# A nanobody against a bacterial DUF6922 domain

The surface this nanobody covers is mostly helical. One helix of the target, a bacterial DUF6922 domain-containing protein, presents a row of aromatic side chains with an arginine near either end. Beside it, a short loop between two other helices offers backbone groups for hydrogen bonding.

Target sequence: MQPIKFNKKLFWDYEISEDDLKKEDFLIFYISKVLNNGTLKDVLEIPIELIEKYIDRLNLSSRVRKFWEWYLRMR

Starting nanobody: QVQLQESGGGLVQAGGSLRLSCAASGNTSNILFMGWYRQAPGKEREFVAGILGGATDYADSVKGRFTISRDNAKNTVYLQMNSLKPEDTAVYYCAAVIYRPYDMYWGQGTQVTVSS

Backbone model:
């Protein structure tokens, strides 16, 4: 797995460590939070191949899902 | 909120080259994606090339012949089109996506015509 720079500010109501990102369910949760509510910098730190791998399992708002499904389909 | 202006289109013979430019203006601080699409008469608009962050992507039909690049200081992307073929004839559109709310903006297009 590619290293991901972790932004703890997105999880203000949770205790989340970098070891939690090794678990697949926490990784999916983290990516979902970043794509929905992260900064542009946070979004750009996520490898696109991880977004592609998990796209069907991410919990994304309608507009966010529409963009990423479009982008992934066109490449 | 974001305006896109294409330039650099024209008429060129097969085998020739053109360089398209797309300058973004307005609220450009949160551009997530910039890229190029094209539409030939009677066909749907199709993806040509794009930049998302530092990643570049190309349609299979243009790989090895076209190169996209970005000048962040000018908020401008370029499409260097080499080894042009008559099937590259189309109106080329610049597109940009602004991070949140993920809106897509289009330029008005620039005509590229490749004669045989």
């Amino acid at each position: 797995m590619q290293p991901i720079k972790f932004n703890k500010k997105l999880f203000w109501d949770y205790e989340i460590s970098e070891d939690d990102l090794k678990k697949e369910d926490f990784l999916i949760f983290y990516i979902s939070k970043v794509l929905n509510n992260g900064t542009l910098k946070d979004v750009l730190e996520i490898p696109i191949e991880l977004i592609e791998k998990y796209i069907d399992r991410l919990n994304l708002s309608s507009r966010v899902r529409k963009f990423w499904e479009w982008y992934l389909r066109m490449r | 909120q974001v305006q896109l202006q294409e330039s650099g289109g024209g008429l060129v013979q097969a085998g020739g080259s053109l360089r398209l430019s797309c300058a973004a203006s307005g609220n450009t601080s949160n551009i997530l994606f910039m890229g190029w699409y094209r539409q030939a008469p009677g066909k749907e608009r199709e993806f040509v090339a794009g930049i998302l962050g530092g990643a570049t992507d190309y349609a299979d039909s243009v790989k090895g012949r076209f190169t996209i690049s970005r000048d962040n200081a000018k908020n401008t992307v370029y499409l260097q089109m080499n080894s042009l073929k008559p099937e590259d004839t189309a109106v080329y559109y610049c597109a940009a996506v602004i991070y949140r709310p993920y809106d897509m903006y289009w330029g008005q297009g620039t005509q590229v015509t490749v004669s045989s």

Nothing here has been made or tested: all structures and binding effects are computed predictions. Residues are numbered sequentially along each chain, not by an antibody scheme. Every mutation is in the binder, and each candidate is compared with the parent, the best design up to that point.

## L52→F

L52, in CDR2, rests against the target's F67, W68 and Y71. Bearing L52→F, the binder is predicted to bind less strongly. No reliable pose emerges, so the new contacts are unknown. A rigid ring may be too bulky to sit among three aromatic side chains.

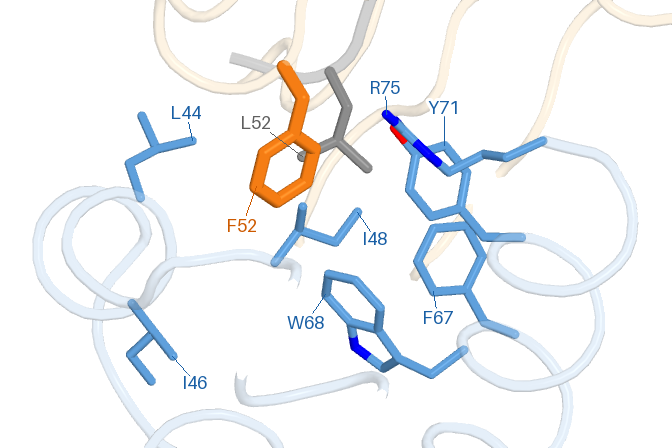
L52→F near target F67, W68 and Y71, with the old side chain gray, the new one orange and target residues blue. These views use one predicted model apiece and draw its polar contacts as dashes; a bond that most other predictions lack is treated as absent in the text.

## F33→P

F33, in CDR1, lies against target W70, Y71 and M74. Swapping in proline is expected to leave a far weaker binder, and the pose is again uncertain. Proline removes a broad packing surface and constrains the backbone, and either could be responsible.

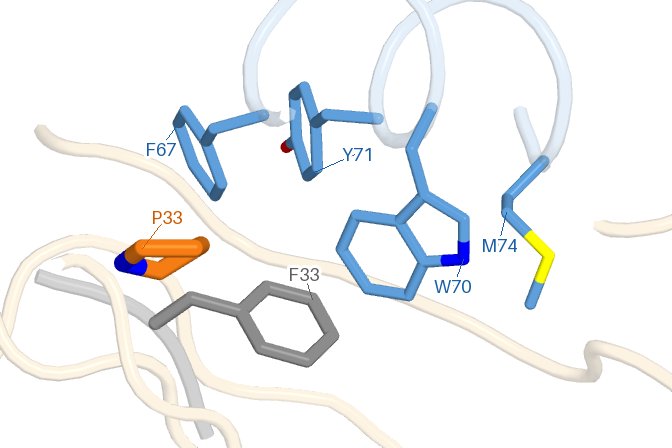
F33→P beside target F67, W70, Y71 and M74.

## D57→G/V97→F

D57, in CDR2, hydrogen-bonds to target Y71 and forms a salt bridge with R75, while V97 in CDR3 touches target F67. Following both mutations, the modelled complex is less stable. G57 makes no lasting contact, F97 still meets F67, and binder Y99 gains a hydrogen bond to the backbone of target V34. A looser CDR2 or crowding at 97 might be the cause, but the pair cannot be separated.

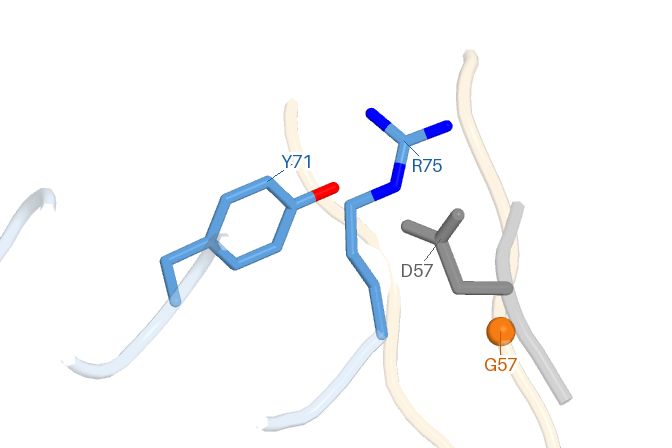
D57→G with target Y71 and R75.

## F33→Y

This candidate adds a hydroxyl to the ring that contacts target W70, Y71 and M74. In the F33→Y variant, predicted recognition of the target improves, and it becomes the parent. Y33 keeps all three partners and also reaches target F67. No new hydrogen bond appears, so the likely benefit is fuller coverage of the aromatic helix.

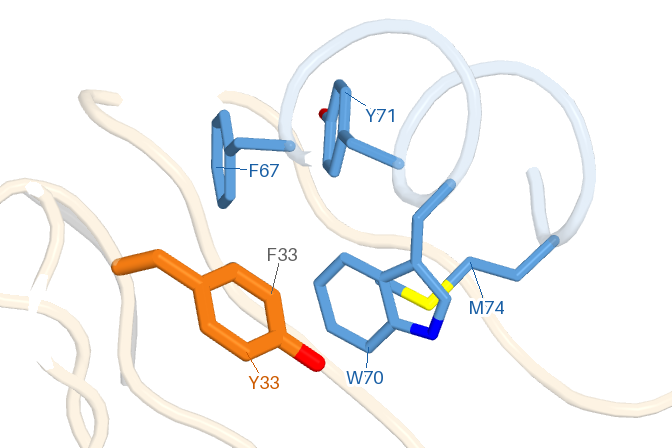
F33→Y against target F67, W70, Y71 and M74.

## I31→T

I31, in CDR1, only grazes target L40. Incorporating threonine is predicted to leave affinity about the same, and the parent stays. T31 is equally peripheral, which probably explains why a smaller, more polar side chain makes little difference.

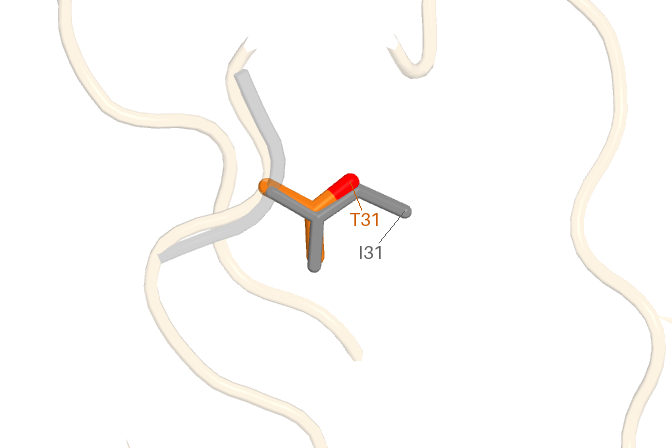
I31→T, with no target residue near enough to be drawn.

## D103→R

D103, in CDR3, forms a salt bridge with target R63. The D103→R form is expected to grip about as tightly as the parent, and is not kept. Two positive charges now sit close together, so the contacts do not explain the outcome. Perhaps water screens this pair and the original bridge is worth little.

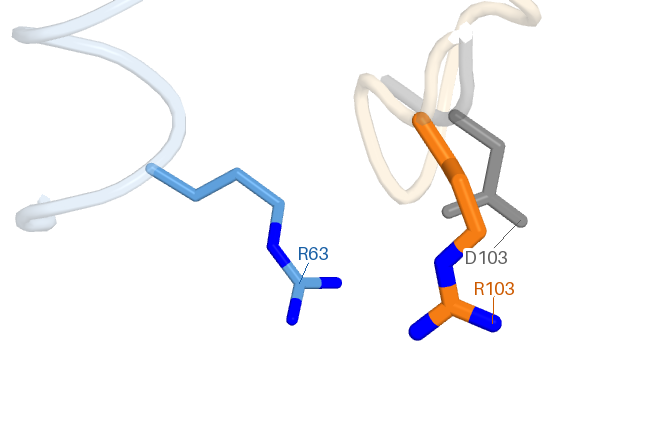
D103→R next to target R63.

## D57→S

Here D57, with its hydrogen bond to target Y71 and salt bridge to R75, changes alone. With serine in its place, the binder has roughly unchanged predicted strength, and the parent stands. S57 touches R75 but makes neither polar interaction. Both therefore seem dispensable, and their loss is unlikely to account by itself for the D57→G/V97→F result.

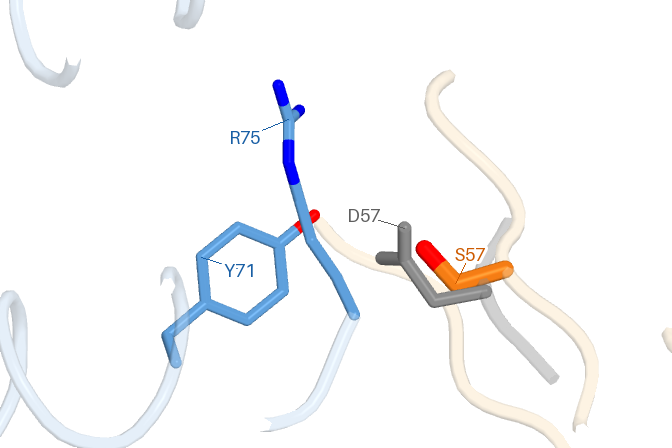
D57→S with target Y71 and R75.

## I31→E/G53→P

Both residues lie at the margin: I31 brushes target L40, and G53 in CDR2 brushes target L44. Swapping in this pair leaves a much weaker binder in the prediction, with no dependable pose. Proline may forbid a loop shape that glycine allows, or glutamate may be unwelcome near a leucine. Neither mutation is tried alone.

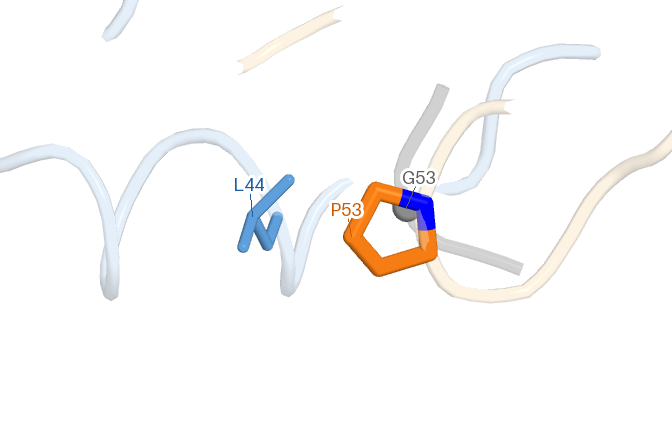
G53→P near target L44.

## Y102→F

In the parent, CDR3 residue Y102 nestles against target R63, V64 and F67, and hydrogen-bonds to W68 and the backbone of L35. Following Y102→F, the complex is predicted to be more stable, and the mutation is carried forward.

F102 keeps the three packing partners without either hydrogen bond. Elsewhere, binder Y33, Y37 and Y99 lose touch with target F67, W70 and G38, respectively. Lost contacts do not explain a gain. One possibility is that burying the hydroxyl costs more in shed water than its hydrogen bonds repay.

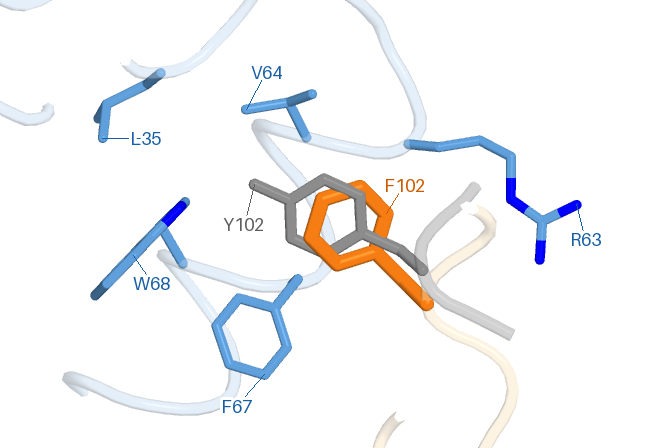
Y102→F among target L35, R63, V64, F67 and W68.

## R100→P

R100, in CDR3, now hydrogen-bonds to the backbone of target N36 and leans on N37. In the R100→P variant, computed recognition is poorer than in the parent. P100 has no persistent contact with the target. Proline also restricts the backbone, and distortion of CDR3 may matter more than the missing contacts.

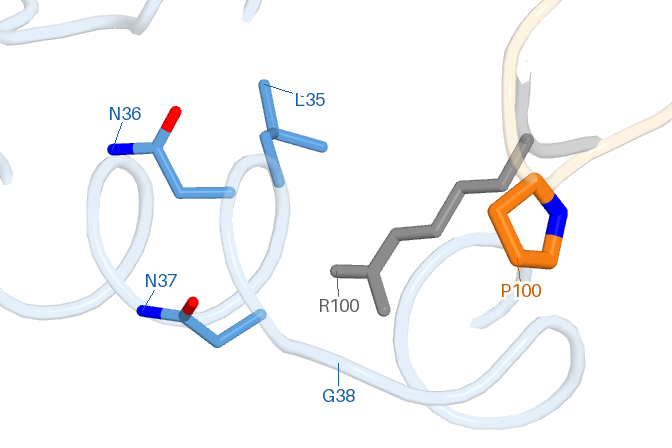
R100→P beside target L35, N36, N37 and G38.

## Y99→Q/P101→A

Binder Y99 hydrogen-bonds to the backbone of target G38 and covers T39, L40 and V43. The backbone of binder P101 hydrogen-bonds to target R63. Incorporating both mutations should barely alter predicted affinity, so the parent remains.

Q99 bonds to the backbone of both G38 and L40 but packs only against L40, and A101 hardly reaches R63. Binder Y33 regains target F67, while R100 loses its bond to target N36. These gains and losses may roughly cancel.

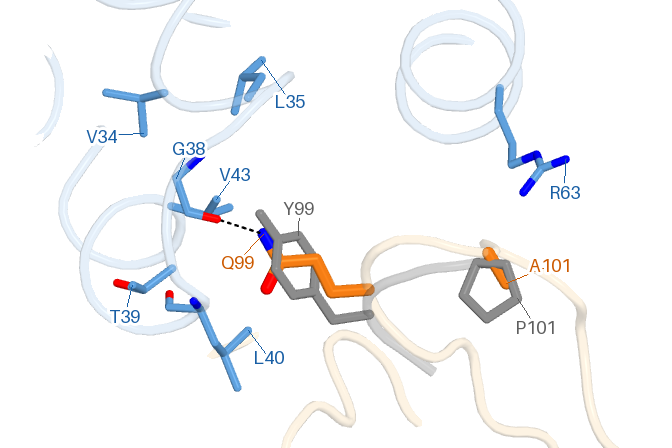
Y99→Q/P101→A with target G38, T39, L40, V43 and R63.

## P101→G

Now P101, whose backbone bonds to target R63, is replaced alone. The P101→G form is modelled as gripping about as tightly, and is not adopted. G101 only skims R63, suggesting that neither the hydrogen bond nor proline's rigidity contributes much.

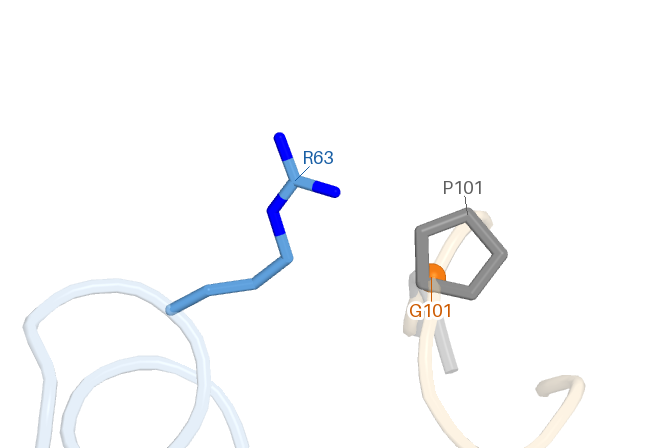
P101→G near target R63.

## L52→I/D57→R

Binder L52 sits against target F67, W68 and Y71, and D57 engages target Y71 and R75. Bearing both mutations, the binder is predicted to bind more strongly, and it becomes the parent.

I52 keeps leucine's three partners. R57 forms a salt bridge with the target's E52 and lies along its Y71 and L72. Binder Y33, F47 and A55 also pick up contacts with target F67, R75 and I48, respectively. Arginine's reach and isoleucine's different branching may together seat CDR2 better, but neither can be credited alone.

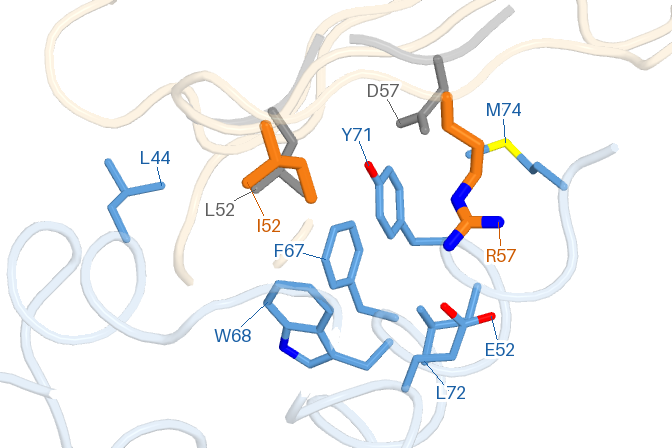
L52→I/D57→R with target E52, F67, W68, Y71 and L72.

## P101→G with I52 and R57 in place

In this parent, P101 makes only glancing contact with target R63. Swapping in glycine is expected to leave an about equally good binder, so proline stays. G101 is just as marginal. Binder R100 trades its backbone partner from target N36 to G38, Y37 loses target M74, and R57 approaches the like-charged target R75. These shifts apparently sum to little.

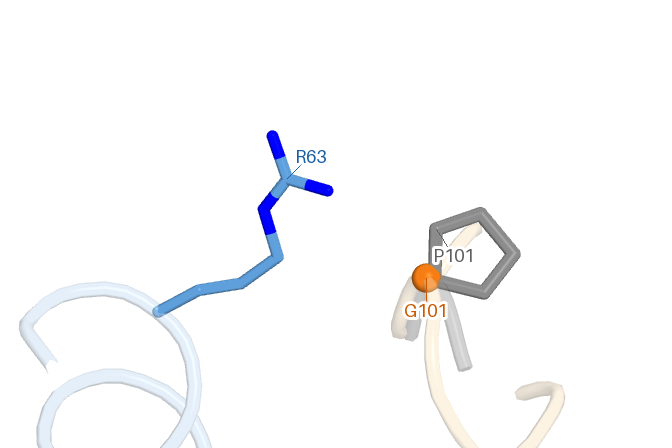
P101→G beside target R63.

## A55→D/P101→G

A55, in CDR2, touches target I48, and P101 grazes target R63. Following both mutations, the computed complex is about equally stable, and the parent is retained.

D55 keeps I48 and adds packing and hydrogen bonds with target Y71, which also bonds to the backbone of binder I52. G101 stays marginal, while binder Y37 and R100 lose target M74 and N36, respectively. Since P101→G alone is neutral, aspartate seems to add little, perhaps because desolvating its charge offsets the new bonds.

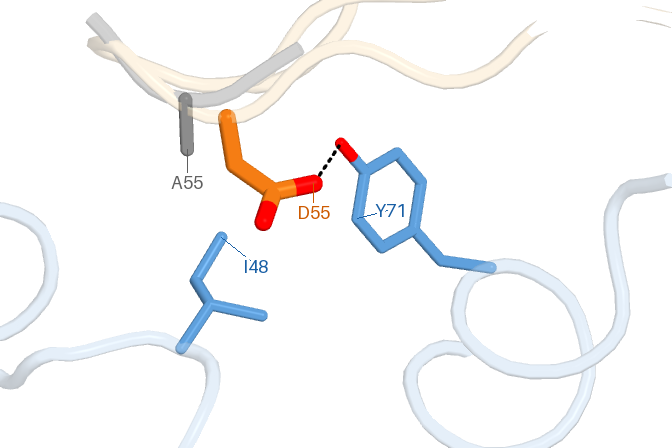
A55→D with target I48 and Y71.

## R100→S

R100 bonds to the backbone of target N36 and rests on N37. In the R100→S variant, predicted recognition about equals the parent's, and arginine stays. S100 holds no regular contact, though binder P101 now packs against target R63. Serine and proline both forfeit arginine's contacts, yet only proline scores as a predicted loss, which points to its backbone constraint as the cause.

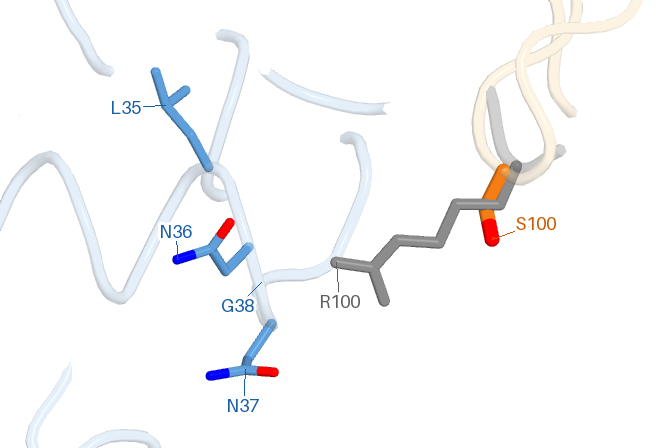
R100→S beside target L35, N36, N37 and G38.

## The best design

The best design carries F33→Y/L52→I/D57→R/Y102→F. It is predicted to bind far better than the starting nanobody, and its interface is modelled with confidence.

Final sequence: QVQLQESGGGLVQAGGSLRLSCAASGNTSNILYMGWYRQAPGKEREFVAGIIGGATRYADSVKGRFTISRDNAKNTVYLQMNSLKPEDTAVYYCAAVIYRPFDMYWGQGTQVTVSS

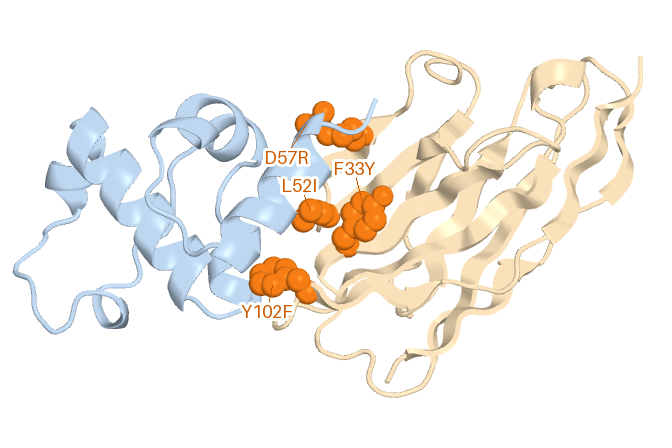
The final complex, with the target pale blue, the binder pale orange and the side chains that differ from the start as orange spheres.

## What this target wants from a binder

The predictions favor hydrophobic coverage of target F67, W68, W70, Y71 and M74. Binder positions 33, 52 and 102 appear central: tyrosine at 33 to span the helix, a branched aliphatic side chain at 52, and phenylalanine at 102 against target R63, V64 and F67. Binder L32, V97, M104 and the framework residues Y37 and F47 complete the patch, though their individual worth is not established.

At the edges, the predictions favor arginine at 57, reaching target E52, when paired with isoleucine at 52. Binder Y99 bonds to the target's G38 backbone, a role glutamine can also fill. Positions 31, 55, 100, 101 and 103 tolerate some substitutions, and a salt bridge or extra hydrogen bond need not improve predicted binding.

The predictions disfavor proline at 33 or 100, phenylalanine at 52, and the combinations D57→G/V97→F and I31→E/G53→P.